# Mutational analysis of a minibinder against a DUF3794 domain-containing protein

Target, a DUF3794 domain-containing protein from a Bacillota bacterium: MYHRAYIETIPLQGVINTPVLSGSFVSSVNVTLSAAASAIVSKNMVVANLQCVAIENAIIFSLTFQEQITYMRTSDAAIVTEAFAIPYANVLSLPGTVAGMRCEIAAIITALTVSLTPPSTVTNNVTFTITASTDFPPPAAQDVDSNTFTNFTLT

Starting minibinder: DDDFKGRKIADLQVNLPGSLSEELKELRKEKQYKLKHGLGSISEILSEFLKKAAKIYEKELKEKRQ

Co-folded model of the target and the binder:
């Protein structure tokens, strides 16, 4: 009979690892310029106002695309810049989430194409990546884990 | 306050998997109206949208399970 007792602390990487999920999204949205344009000169877009709510096995998220479009106005050839806010919401599957968990998201725009349909319609095609995680995903029903085990024999 | 003052606001785009239920469609219409008429900051309106959409979506998922 082997008589030894010890307590060992092991990192919880394999038990409490919540998958960090990234999803790619494409959004096609039109904005209308205040005047007729003959050309698009420049564009930029950033993401703001990231929010999320966890539900069973998913998160629902929102963000706002902040866009500036610089164009040549047809009436007088002036170079004009207009700013737009594009509110957006979607859902990302994230297995293991439950309602009430805190969540965090990050967003990266990976592509933006902008095209003009005269006189004033601009079509934006935005490709972006959402990375999502939760703060504390461990379910109580799974608390039998590798971070708490003890090998001992009493005699 | 919202940093989006002075920007033109596009329509709220909601892309949920599957078809939107009538409750979610009505919620989107309500929030689009508020956005278009400046009845709150974009941040506040989207926060309310998310909270209500989460409850509707979970209710509909539970109704589909036995």

All structures, and all effects of mutations on binding, are computed rather than measured.

## Trial 1. R7F and L12F

The starting binder, which is the first parent sequence, receives R7F and L12F. Both sites lie in a loop, with R7 against target Q66, A83, F84 and A85, and L12 against target P87 and Y88. With these mutations, predicted binding comes out stronger than for the parent sequence.

F7 keeps the same partners and F12 adds target A89, while binder K8 loses its salt bridge to target E82. Aromatic rings may cover this largely nonpolar strand better, although their separate contributions are unknown. Both mutations are carried forward.

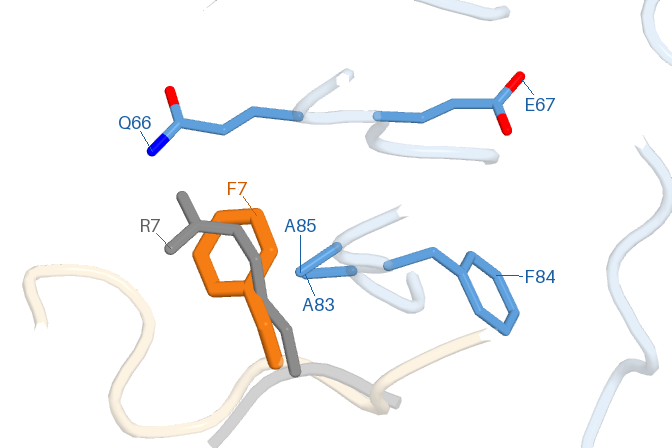
R7F beside target Q66, E67 and A83–A85, with the old side chain gray, the new one orange and target residues blue. Throughout, dashed lines are the polar contacts of just the one model drawn; some don't hold up in repeat predictions, and the text doesn't count them.

## Trial 2. L16F

Binder loop residue L16 rests on target N90 and V91. Introducing L16F raises the predicted affinity. The ring retains those contacts and also reaches target I60 and A89. This broader packing probably outweighs the loss of a hydrogen bond from binder N15 to target Y88, and of contacts from binder F4 to target A48 and N49. L16F joins the parent sequence.

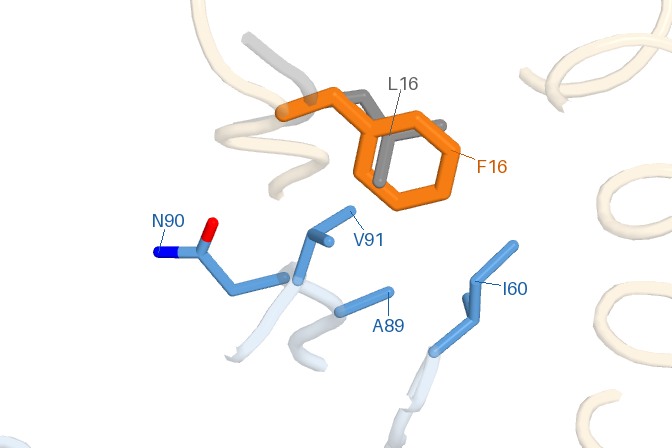
L16F among target I60, A89, N90 and V91.

## Trial 3. L50F

In the binder's second helix, L50 sits against target Q51–V53 and I60–S62. Relative to the parent sequence, L50F is predicted to bind far worse. Both F50 and binder L46 lose target S62, and the backbone hydrogen bond between binder S43 and target Q51 disappears. The rigid ring may fit poorly enough to displace nearby parts of the helix. L50 is retained.

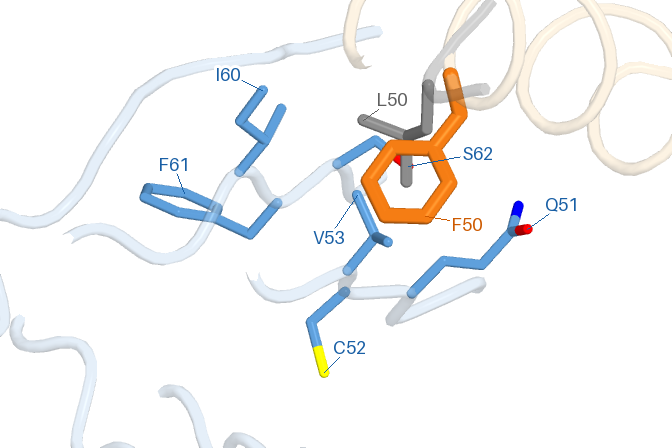
L50F with target Q51–V53 and I60–S62.

## Trial 4. L35M

L35, in the binder's first helix, contacts target P87. The computed effect of L35M is to leave binding essentially as it is. Methionine also meets P87, although binder I9 no longer does. Either aliphatic side chain appears adequate against the proline ring, and the parent sequence stands.

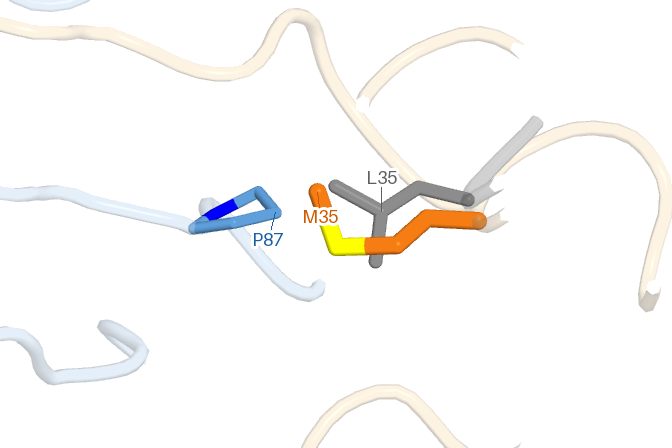
L35M next to target P87.

## Trial 5. V14T

Binder loop residue V14 only grazes target A89. With V14T, modelled binding comes out weaker than for the parent sequence. Threonine makes the same marginal contact, but binder F16 loses target I60, while binder E58 gains target A99. Exchanging a methyl group for a hydroxyl may unsettle the loop that positions F16. The mutation is discarded.

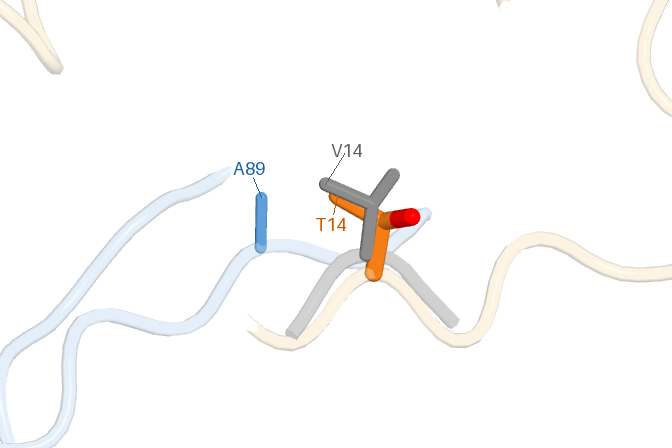
V14T near target A89.

## Trial 6. K8T and F16Y

This trial pairs K8T with F16Y in the binder loop. K8 hydrogen-bonds to the backbone of target T32, lies on F84, and pairs its own backbone with A83 and A85; F16 contacts target I60 and A89–V91. Introducing both mutations lowers the predicted affinity.

T8 loses the T32 bond but keeps the rest, whereas Y16 merely brushes target N90. Binder N15 also trades its backbone hydrogen bond to N90 for packing. A hydroxyl that is hard to accommodate at position 16 is a plausible cause, but K8T may contribute. Neither mutation is kept.

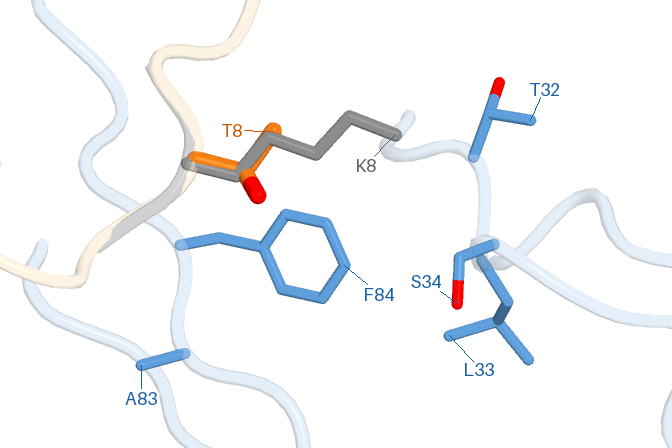
K8T with target T32–S34, A83 and F84.

## Trial 7. D1S and E58L

D1S changes the binder's N-terminus, which has no stable target contact, and E58L changes its second helix. E58 touches target I55 and hydrogen-bonds to the backbone of target E56, close to that residue's negative charge. The double mutant is predicted to be about equivalent to the parent sequence.

S1 stays unengaged, L58 only skims target E56 and A99, and binder F4 regains target A48. Relief of charge repulsion may offset the lost contacts. The parent sequence is retained.

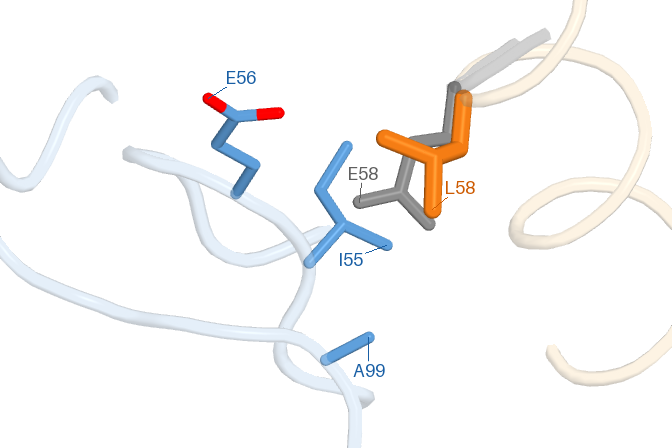
E58L near target I55, E56 and A99.

## Trial 8. F7W

In the current parent sequence, loop residue F7 covers target A83–A85. F7W leaves computed binding much as it is. Tryptophan adds target Q66, and binder K8 recovers its salt bridge to target E82. The contacts do not explain why these gains bring no benefit. F7 stays.

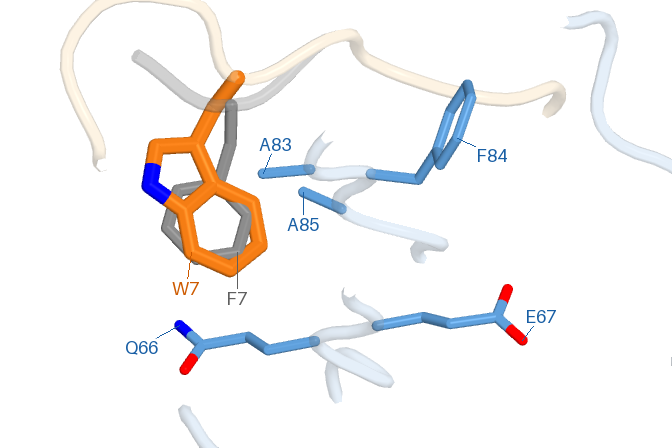
F7W beside target Q66, E67 and A83–A85.

## Trial 9. D1S

Binder D1, which lacks a steady target partner, is now mutated alone. With D1S, predicted binding comes out about equal to that of the parent sequence. Serine is similarly unengaged, though binder F4 picks up target N49. The terminus seems to contribute little, and the mutation is not adopted.

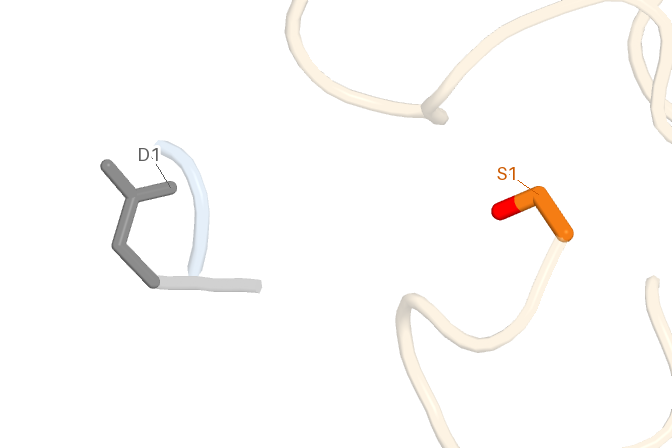
D1S, with the previous binder superposed on the new pose and no target residue near enough to draw.

## Trial 10. S43P

S43, in the binder's second helix, forms a backbone hydrogen bond with target Q51. Introducing S43P roughly preserves the predicted affinity. Proline keeps that bond and adds contact with target N49. It often disrupts helices, but is probably tolerated here because it lies early in the helix. The parent sequence is unchanged.

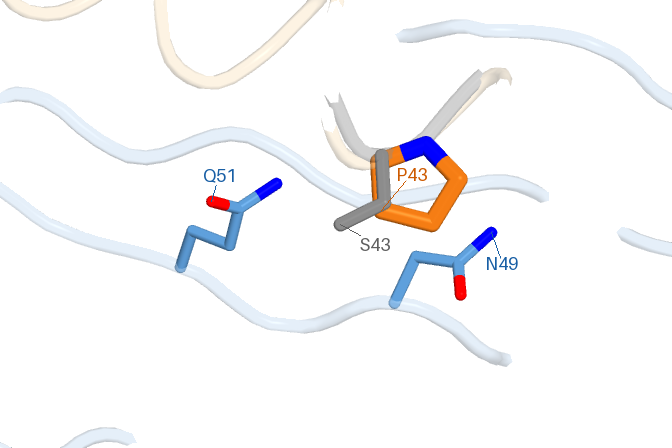
S43P with target N49 and Q51.

## Trial 11. K8Q and S47D

K8Q in the binder loop accompanies S47D in the second helix. K8 engages target T32 and A83–A85, while S47 lightly touches target Q51. Against the parent sequence, the pair gives comparable modelled binding.

Q8 exchanges the T32 hydrogen bond for one to target E82 and preserves the backbone pairing and F84 contact; D47 remains peripheral. This suggests that the backbone at position 8 matters more than its charge. Neither mutation is carried forward.

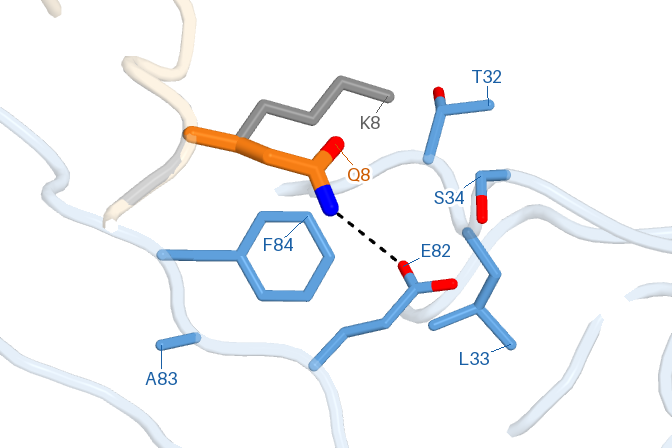
K8Q among target T32–S34 and E82–F84.

## Trial 12. I42V

I42, in the binder's second helix, makes glancing contact with target N49, T64 and A85. I42V has no clear effect on predicted binding. The shorter valine still grazes N49 and T64, so the deleted carbon probably supplies little packing. I42 is retained.

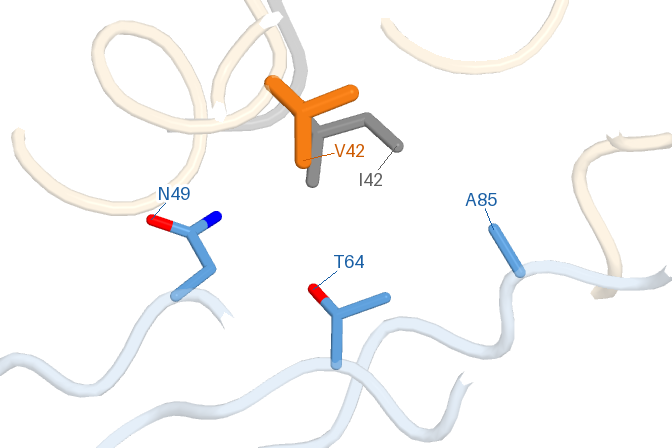
I42V near target N49, T64 and A85.

## Trial 13. Q13M and L50R

The binder receives Q13M and L50R together. Loop residue Q13 hydrogen-bonds to the backbone of target S28, contacts V29 and Y88, and pairs backbone to backbone with P87 and A89. Helical L50 lies against target Q51–V53 and I60–S62. With both mutations, predicted binding comes out far weaker than for the parent sequence.

The variant cannot be placed reliably on the target, so its contacts are unknown. Arginine would bring charge to a largely nonpolar patch, and methionine lacks glutamine's hydrogen-bonding amide; either or both could be responsible. The pair is discarded.

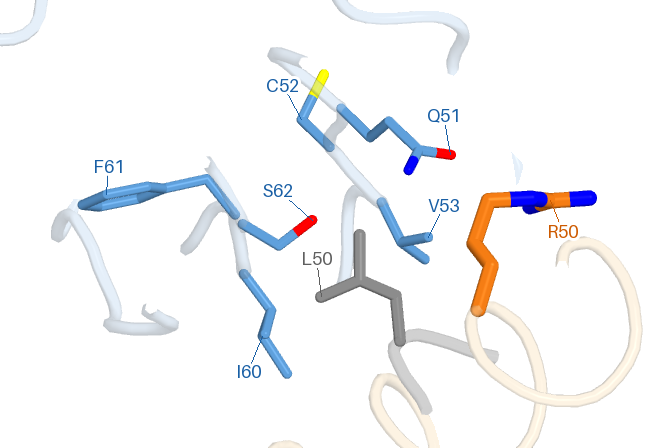
L50R with target Q51–V53 and I60–S62, the variant superposed on the pose of the parent sequence.

## Trial 14. F4A

Binder loop residue F4 has no persistent target contact in the parent sequence. Introducing F4A keeps the computed affinity about level. Alanine likewise finds no partner, suggesting that the ring's occasional contacts in other variants are dispensable. The parent sequence stands.

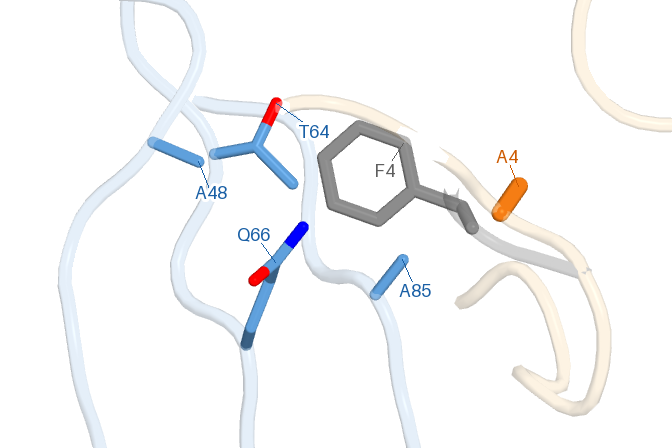
F4A with target A48, T64, Q66 and A85.

## Trial 15. A10I

Binder loop residue A10 pairs its backbone with target A85 and touches I86. A10I is predicted to roughly match the parent sequence. Isoleucine keeps both interactions and extends its packing to target V31, F84 and A85. There appears to be room for a larger side chain, but the contacts do not explain the absence of a gain. A10 stays.

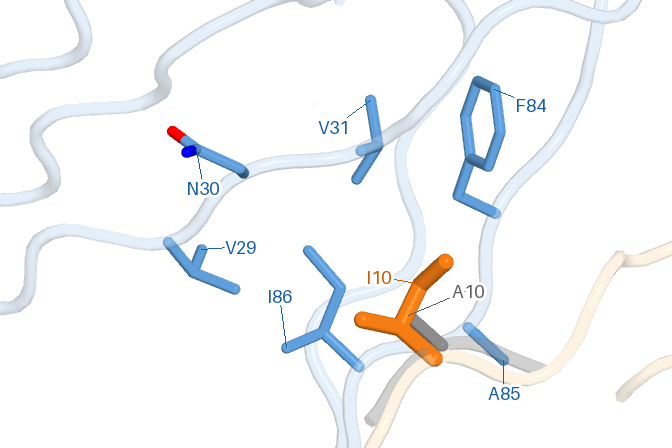
A10I among target V29–V31 and F84–I86.

## Trial 16. I9Y

Binder loop residue I9 leans on target P87. The modelled effect of I9Y is to leave binding nearly unchanged. Tyrosine contacts target A85 instead, and binder L46 also loses P87. The new packing may compensate for the old. The mutation is not kept.

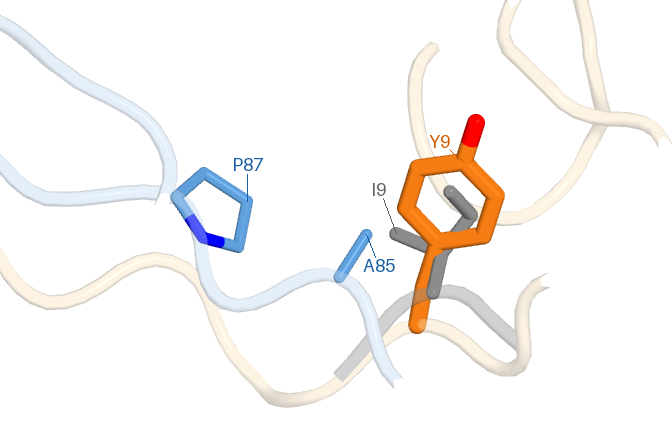
I9Y beside target A85 and P87.

## Trial 17. K8H and S43N

K8H alters the binder loop where it meets target T32 and A83–A85, and S43N alters the helical residue bonded to target Q51. With this pair, predicted binding comes out close to that of the parent sequence.

H8 loses the T32 bond but keeps its other contacts. N43 retains the backbone bond to Q51 and adds packing and a hydrogen bond with target N49. The changes may cancel, or each may be minor. Neither is adopted.

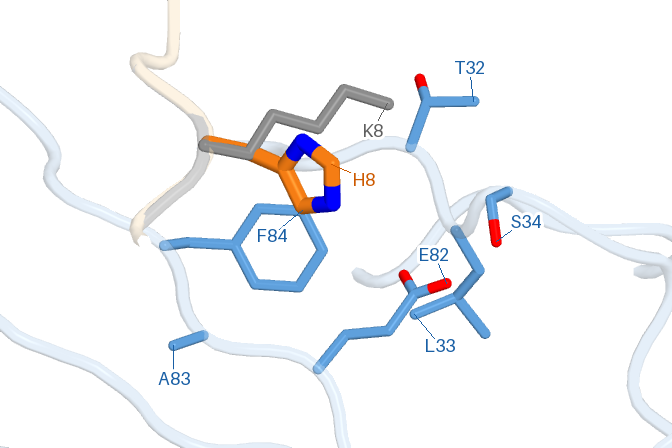
K8H among target T32–S34 and E82–F84.

## Trial 18. L50Y

Binder L50 spans target Q51–V53 and I60–S62 from the second helix. Introducing L50Y lowers the expected affinity. Tyrosine holds only Q51–V53, and binder A54 loses target V53. As with phenylalanine, a flat ring seems unable to reproduce the fit of branched leucine, although the contacts do not explain why tyrosine costs less. L50 is retained.

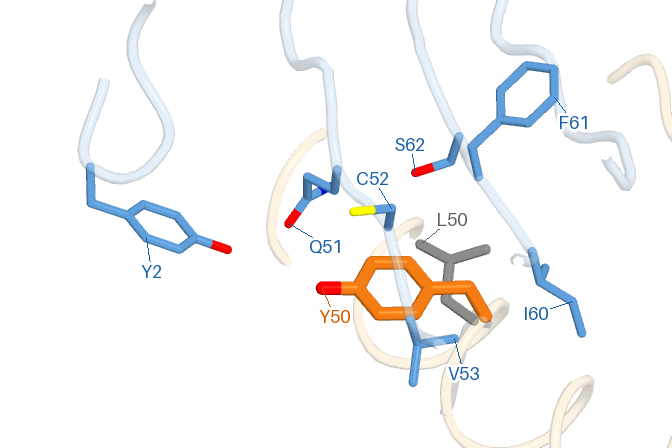
L50Y with target Y2, Q51–V53 and I60–S62.

## Trial 19. A54D

A54, in the binder's second helix, contacts target V53. Compared with the parent sequence, A54D is computed to bind about equally well. Aspartate still touches V53, and binder F4 regains target A48 and N49. The carboxylate may remain exposed enough to stay solvated. The mutation is not carried forward.

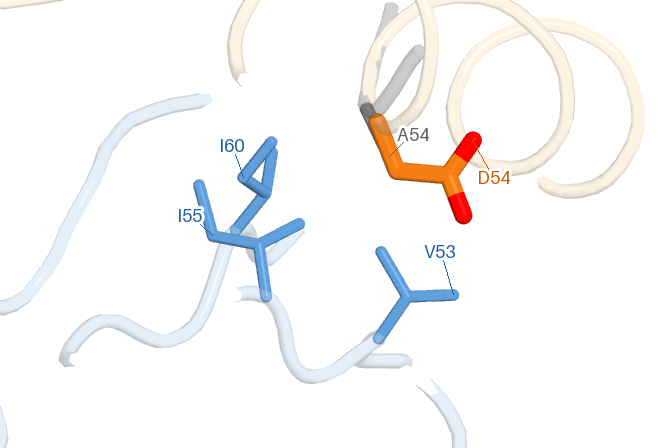
A54D near target V53, I55 and I60.

## Final design and target preferences

The best design carries R7F, L12F and L16F. It is predicted to bind far more strongly than the starting binder, and its interface is modelled with confidence.

Final sequence: DDDFKGFKIADFQVNFPGSLSEELKELRKEKQYKLKHGLGSISEILSEFLKKAAKIYEKELKEKRQ

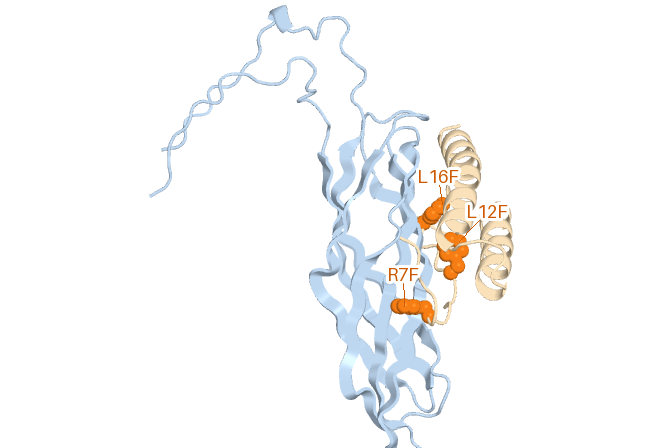
The final complex, with the target pale blue, the binder pale orange and side chains that differ from the start as orange spheres.

The predictions favor an extended binder loop running along target A83–V91, held by backbone hydrogen bonds from binder positions 8, 10, 13 and 15 and flanked by nonpolar rings. Phenylalanine is favored over leucine at binder position 16, where it reaches target I60, and phenylalanines at 7 and 12 are favored as a pair. Added hydroxyl groups at 14 and 16 appear best avoided, although F16Y is tested only alongside K8T.

The binder's second helix supplies most of the remaining modelled interface, with nonpolar packing from L46, F49, L50, A54 and Y57 and a salt bridge from R65 to target E56. Of the residues tried at position 50, leucine best suits the patch around target V53 and I60. Aromatic rings there are disfavored, as is arginine when combined with Q13M.

Binder positions 1, 4, 9, 10, 35, 42, 43 and 54 tolerate the substitutions tried, as do 47 and 58 in paired mutations. Extra contacts at these sites bring no clear gain in predicted affinity.